User: The target is an S-protein homolog from Linum: MILKAVLTAFFLATVPVQDSTADSIKVRIHVTNKLSSKILIVHCWSGDDDLRAHAVEIDEDFDWSFEPNGLGTTLFWCNLAVEGRRLSFVAYDQGSDEAKVHYWVAYDDGLYGKVTSTDGESFMGKWK
The starting minibinder is: MLIMYKLINGEYKPFAILKTLYHAQAVAKIYLGLDLDAKKDLEENGIYYFKDNDDEEYKIVKE

In silico complex, binder last:
Amino acid sequence: MILKAVLTAFFLATVPVQDSTADSIKVRIHVTNKLSSKILIVHCWSGDDDLRAHAVEIDEDFDWSFEPNGLGTTLFWCNLAVEGRRLSFVAYDQGSDEAKVHYWVAYDDGLYGKVTSTDGESFMGKWK
Amino acid sequence: MLIMYKLINGEYKPFAILKTLYHAQAVAKIYLGLDLDAKKDLEENGIYYFKDNDDEEYKIVKE
């Protein structure tokens, strides 16, 4: 069972750094629709934040940014839904993720991920 | 922009954030299993009320 910590993007309480280092602590997550013919429903949340459901057109993405908490326990989950198929995954786990930008890409055969702009995508899971 | 709310314990809370009516219909269909007919009500009144198959109450508001 993954235990959620309180997520707070709190520059004044947890990160007393100047403006240039504030940008270096933000993480950004992208979820991109690369299905051949269907709209993608994306619903992501953390222990403190429900980002609510969004409808994502083919070739578009849903993205958000946040500051990982000072306890090292920030965690985001996502549910993906298309007609007749679903997929759930951990979009960010501060305990194991070091990259500042994460890309998740939904294809007809499943979910792929990458963590740098230079990269091949890795298969992460099948639609259910 | 449209926001779909769900009534929870007497209070409407945001459930989905939607760019277009088409997206609202997609969330309703895929996530809730409903075919919405909201176009006229949203155009005329800026709001559309509906229930899901479990009688949970929702509204879509043009904001």
Where do they meet?

Model: The binder's second strand pairs with the target's backbone at A53 and touches R52 and H54 on either side. Its helix covers target I39, I41, A81 and V82. All structures and outcomes here are computed, and none comes from an experiment.

User: Is A16V deleterious to binding?

Model: Yes, it is predicted to be severely deleterious. Binder A16, on the pairing strand, rests against target A53, whereas the valine candidate has no reliable bound pose. A branched side chain may not fit there.

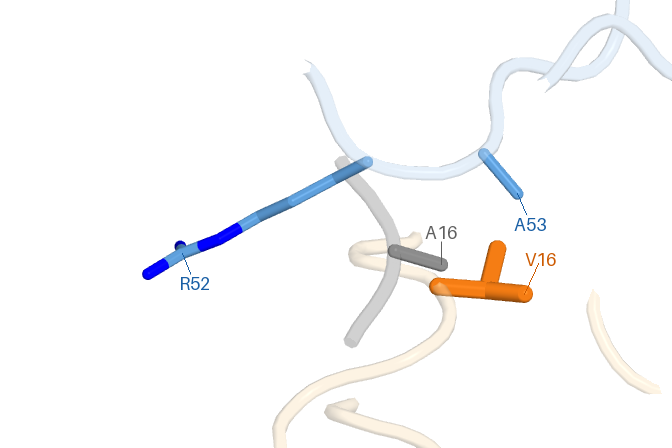
A16V beside target R52 and A53, with the old side chain gray, the new one orange and target residues blue. These views use one predicted model apiece and draw its polar contacts as dashes; a bond that most other predictions lack is treated as absent in the text.

User: If the baseline acquires M4I, which way does binding move?

Model: Upward, the predictions say, so this becomes the baseline. Neither residue at this first-strand position steadily touches the target. Binder P14 and I17 actually lose contacts, so the interface doesn't explain the gain.

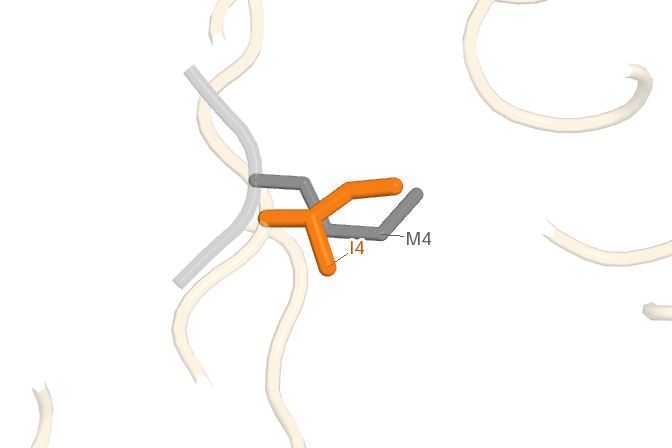
M4I, with no target residue close enough to draw.

User: Does L36I reduce affinity?

Model: No, predicted affinity increases, and the edit is kept. This loop position makes no lasting target contact either way. However, binder P14 regains target R52, binder I17 recovers its backbone hydrogen bond to target A53, and binder L18 meets target H54. The edit may help seat the strand indirectly.

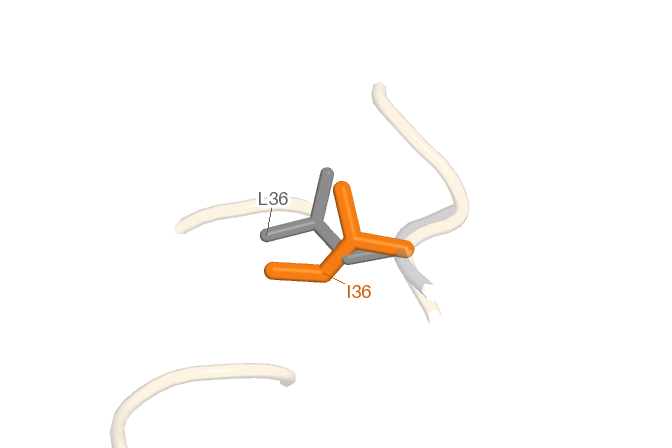
L36I, with no target residue near enough to show.

User: Does F15R compromise binding relative to the baseline?

Model: Yes, modelled binding suffers greatly. This strand position keeps its backbone hydrogen bond to target A53, while binder Y31 trades hydrogen bonds to target H43 and N79 for contact with A81. Phenylalanine may support the binder's fold, though the cause is uncertain.

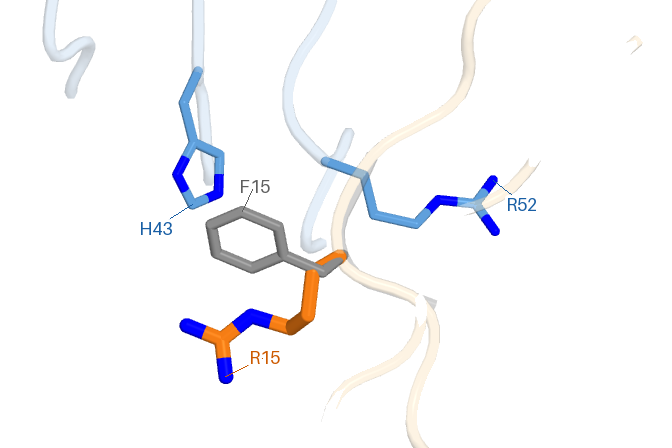
F15R with target H43 and R52.

User: Is D55G a help, a hindrance or neither?

Model: Neither, by prediction, so the baseline stays. This fourth-strand position has no steady target contact as aspartate or glycine.

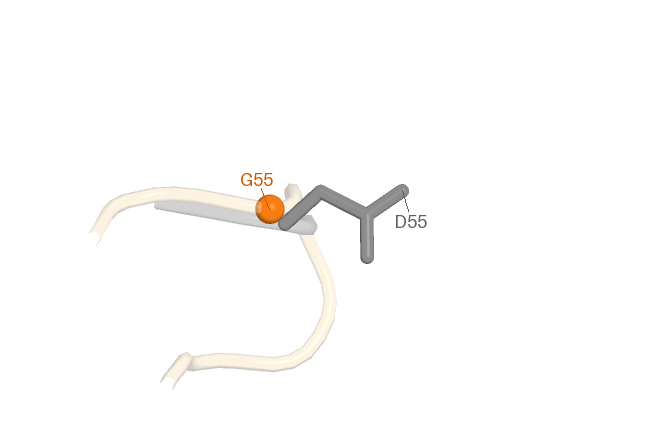
D55G, with no target residue within drawing range.

User: Is Q25E deleterious?

Model: No, it is computed to be about neutral, and is not kept. Although on the helix, neither side chain engages the target, which may be why the added charge matters little.

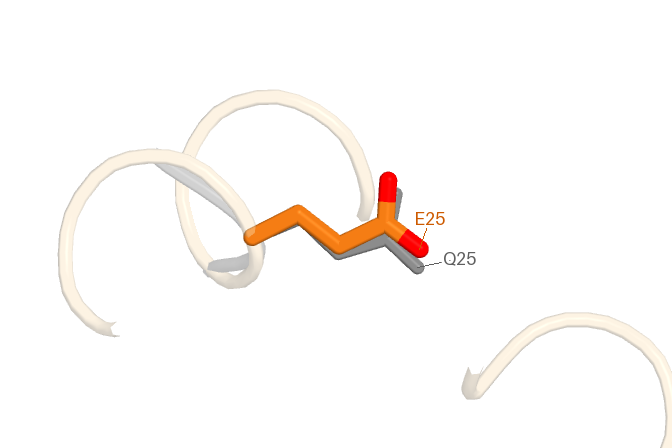
Q25E, with the target too distant to draw.

User: Which way would binding move with L18Q?

Model: Probably nowhere: the prediction stays about flat, and the baseline stands. Leucine on the pairing strand lies against target H54, while glutamine only grazes A53, and several helix contacts shift. That leucine contact appears dispensable.

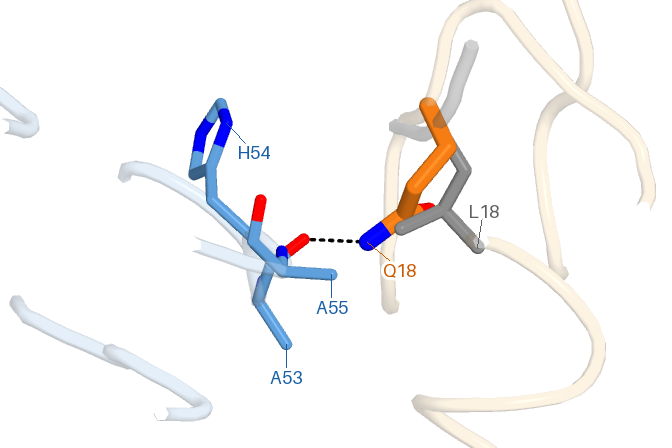
L18Q with target A53, H54 and A55.

User: Does I30L reduce affinity?

Model: Yes, predicted affinity decreases. On the binder's helix, I30 nestles against target I41, A81 and V82. Leucine keeps I41, reaches E83 and makes a backbone hydrogen bond to R86, but loses A81 and V82. Isoleucine's shape seems to suit this hydrophobic patch better.

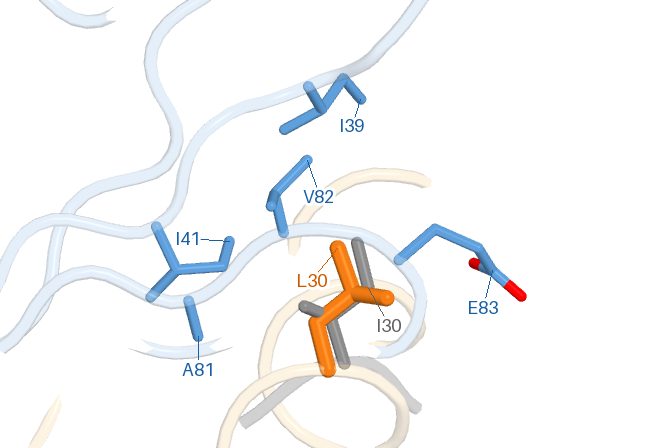
I30L with target I39, I41, A81, V82 and E83.

User: Does Y22R compromise binding?

Model: Yes, heavily, according to the prediction. The helix tyrosine only brushes target I39 and E57. Arginine leans on I39 and forms a salt bridge with E57, while binder H23 loses its contact with target I39. The new contacts look favorable, so they don't explain the drop.

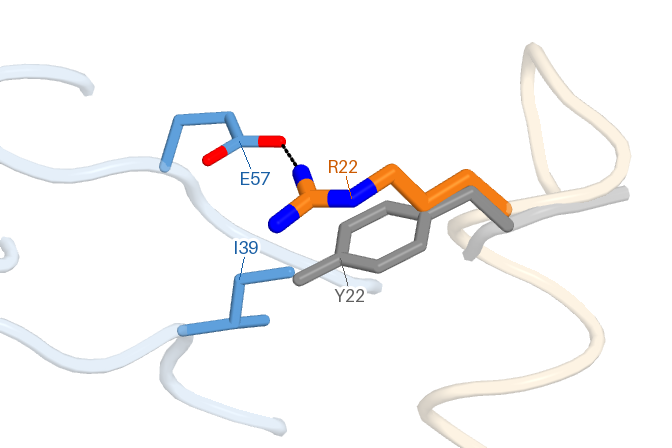
Y22R with target I39 and E57.

User: What is your verdict on L18F?

Model: A major predicted hindrance. Leucine's packing against target H54 gives way to glancing contact with A53, H54 and A55. Neighboring binder I17 also loses target R52 and its backbone bond to A53, suggesting that the rigid ring disturbs strand pairing.

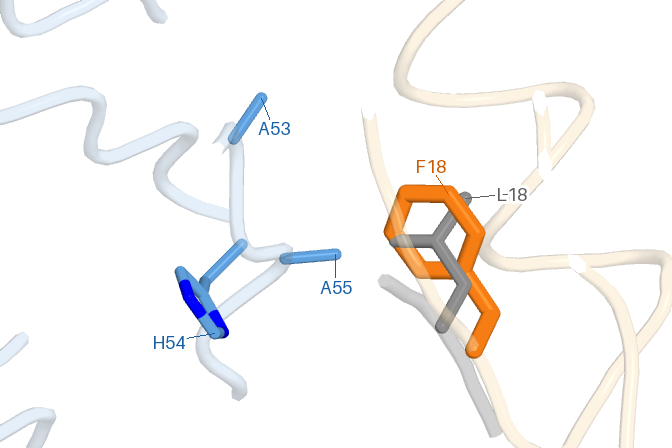
L18F with target A53, H54 and A55.

User: Is A26L deleterious?

Model: Yes, the modelled loss is large. Both residues touch target I39 from the helix. With leucine, binder Y22 replaces H23 against that isoleucine, and binder Y31 loses its hydrogen bond to target N79. Leucine may nudge the helix out of place.

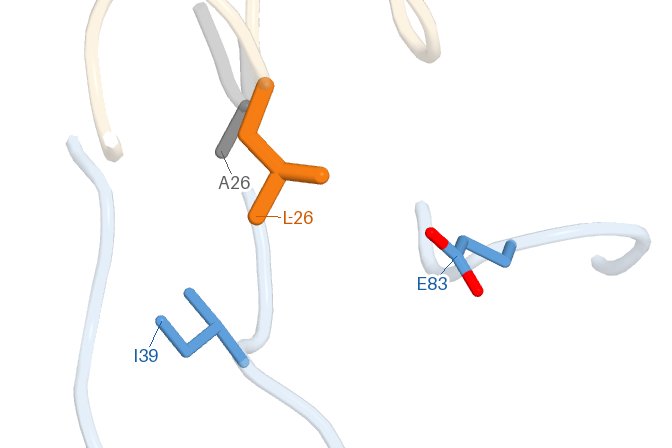
A26L with target I39 and E83.

User: If the baseline takes on L18K, where does binding go?

Model: Sharply downward, as computed. Where leucine touches target H54, the lysine candidate yields no dependable pose. Since glutamine is tolerated, polarity alone is an unlikely cause. Positive charge near the target strand bearing R52 may be the trouble.

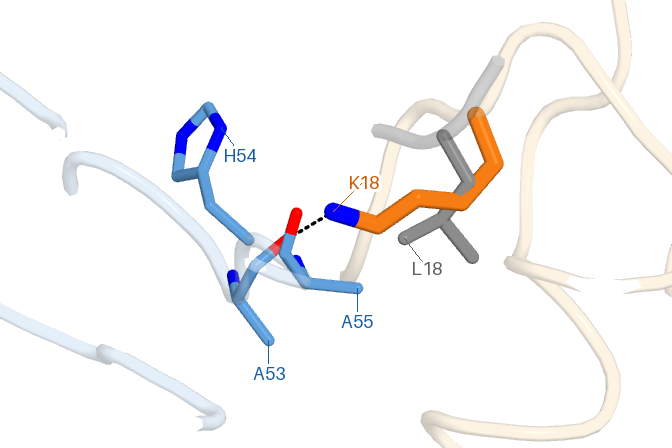
L18K with target A53, H54 and A55.

User: Does A26M reduce affinity?

Model: No, predicted affinity seems steady, and the baseline keeps alanine. Methionine still meets target I39, while binder H23 loses that contact, as it does with A26L. Size alone therefore cannot explain leucine's penalty. A flexible, unbranched chain may simply adapt better.

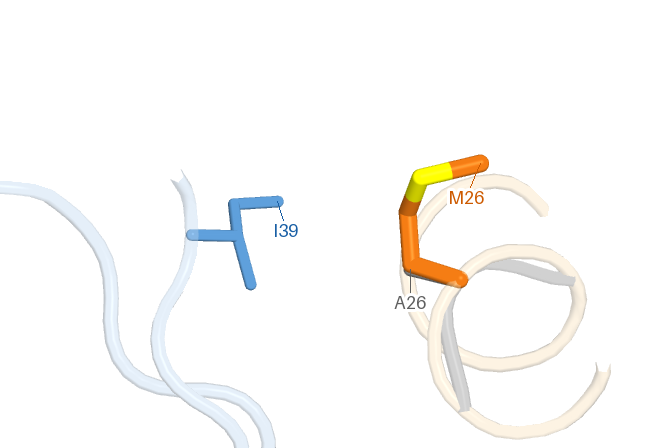
A26M with target I39.

User: Does V27R compromise binding?

Model: Yes, expected binding falls steeply. Binder V27 sits on the helix against target I41, and with arginine no convincing complex emerges. A long, charged side chain is probably hard to bury on this hydrophobic surface.

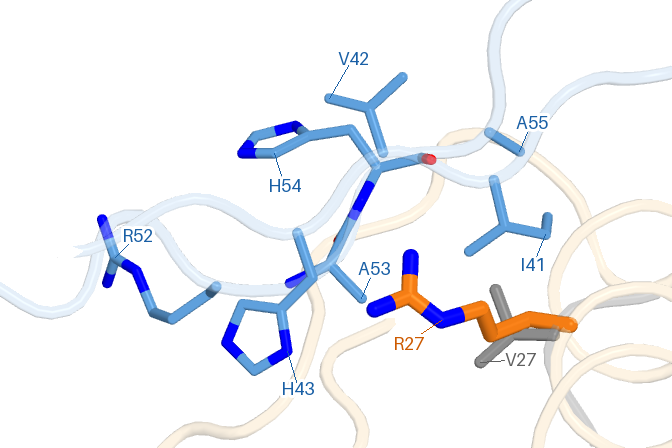
V27R laid onto the baseline's pose, with target I41, V42, H43, R52, A53, H54 and A55.

User: Does I30M help, hinder or do neither?

Model: It is predicted to hinder greatly. Methionine keeps target I41 but exchanges A81 and V82 for I39 and E83, while binder P14 and H23 lose contacts. Both replacements at position 30 give up the same pair, suggesting that hydrophobicity needs the matching shape.

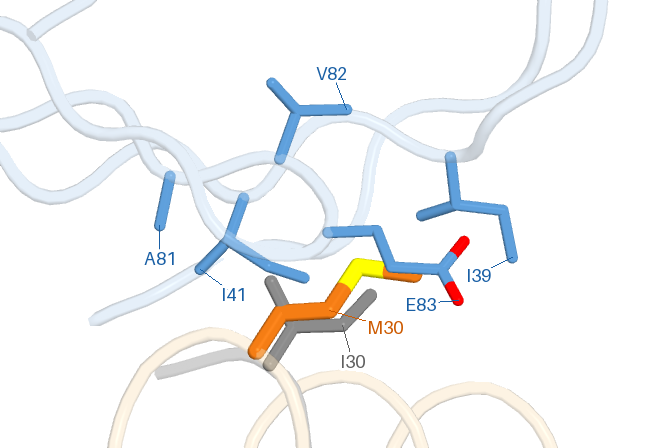
I30M with target I39, I41, A81, V82 and E83.

User: Is Y31L deleterious?

Model: No, it is predicted to be highly advantageous, and joins the baseline. The helix tyrosine touches target I41, H43, A53 and N79, hydrogen bonding to H43 and N79. Leucine keeps only I41. In exchange, binder P14 gains a backbone hydrogen bond to target R52, and binder I17 gains one to target H54, along with packing there. The smaller side chain may let the strand settle closer.

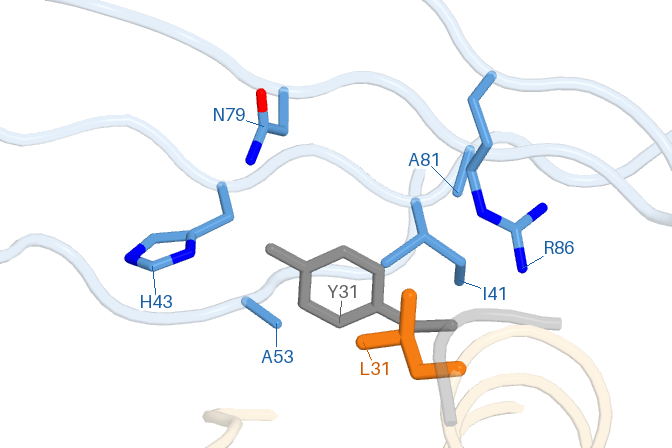
Y31L with target I41, H43, A53, N79, A81 and R86.

User: Does A16S reduce affinity?

Model: Yes, computed affinity drops substantially. Serine touches target A53 just as alanine does, but binder L18 loses target A55. Taken with valine's result, this suggests a tight strand position that accepts neither extra bulk nor a hydroxyl.

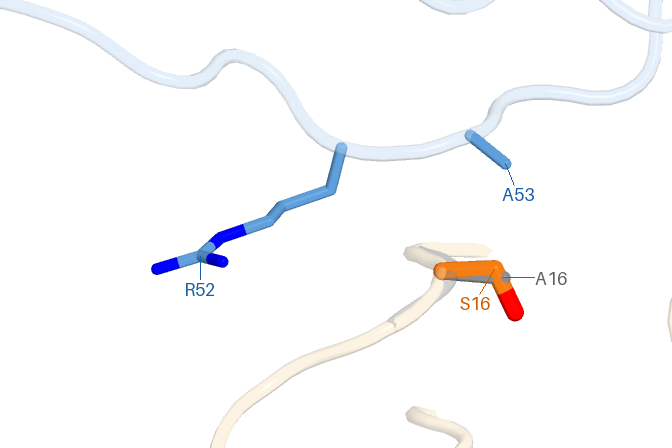
A16S with target R52 and A53.

User: Which candidate is best overall?

Model: The one carrying M4I, L36I and Y31L: MLIIYKLINGEYKPFAILKTLYHAQAVAKILLGLDIDAKKDLEENGIYYFKDNDDEEYKIVKE
It is predicted to bind far better than the starting design, with a confidently modelled interface.

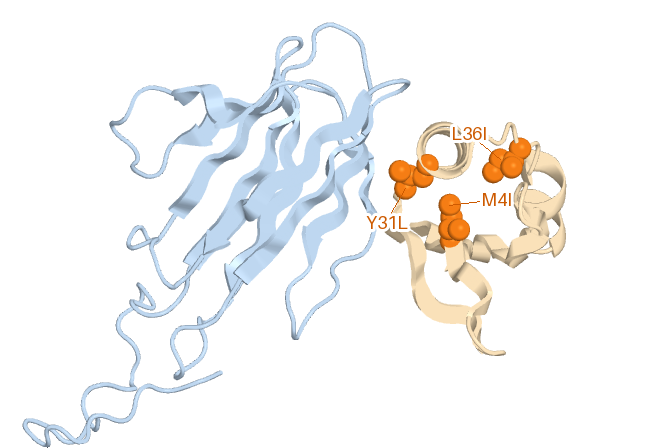
The final complex, with the target pale blue, the binder pale orange and side chains that differ from the start as orange spheres.

User: What does this target want from a binder?

Model: The predictions favor a closely paired strand beside a hydrophobic helix face. Binder P14 through L18 run along target R52 to A55, held by backbone hydrogen bonds and packing. Phenylalanine is preferred to arginine at 15, and alanine to valine or serine at 16. Position 18 accepts leucine or glutamine, but not phenylalanine or lysine.

On the helix, binder H23 hydrogen bonds to target E57, and position 26 covers target I39 with alanine or methionine rather than leucine. Binder V27, I30 and L31 gather around target I41. Isoleucine is favored over leucine or methionine at 30, and leucine over tyrosine at 31, despite tyrosine's extra contacts. Arginine is best avoided at 22 and 27.

Away from the interface, the predictions favor isoleucine at binder positions 4 and 36, so residues that make no steady target contact can still matter.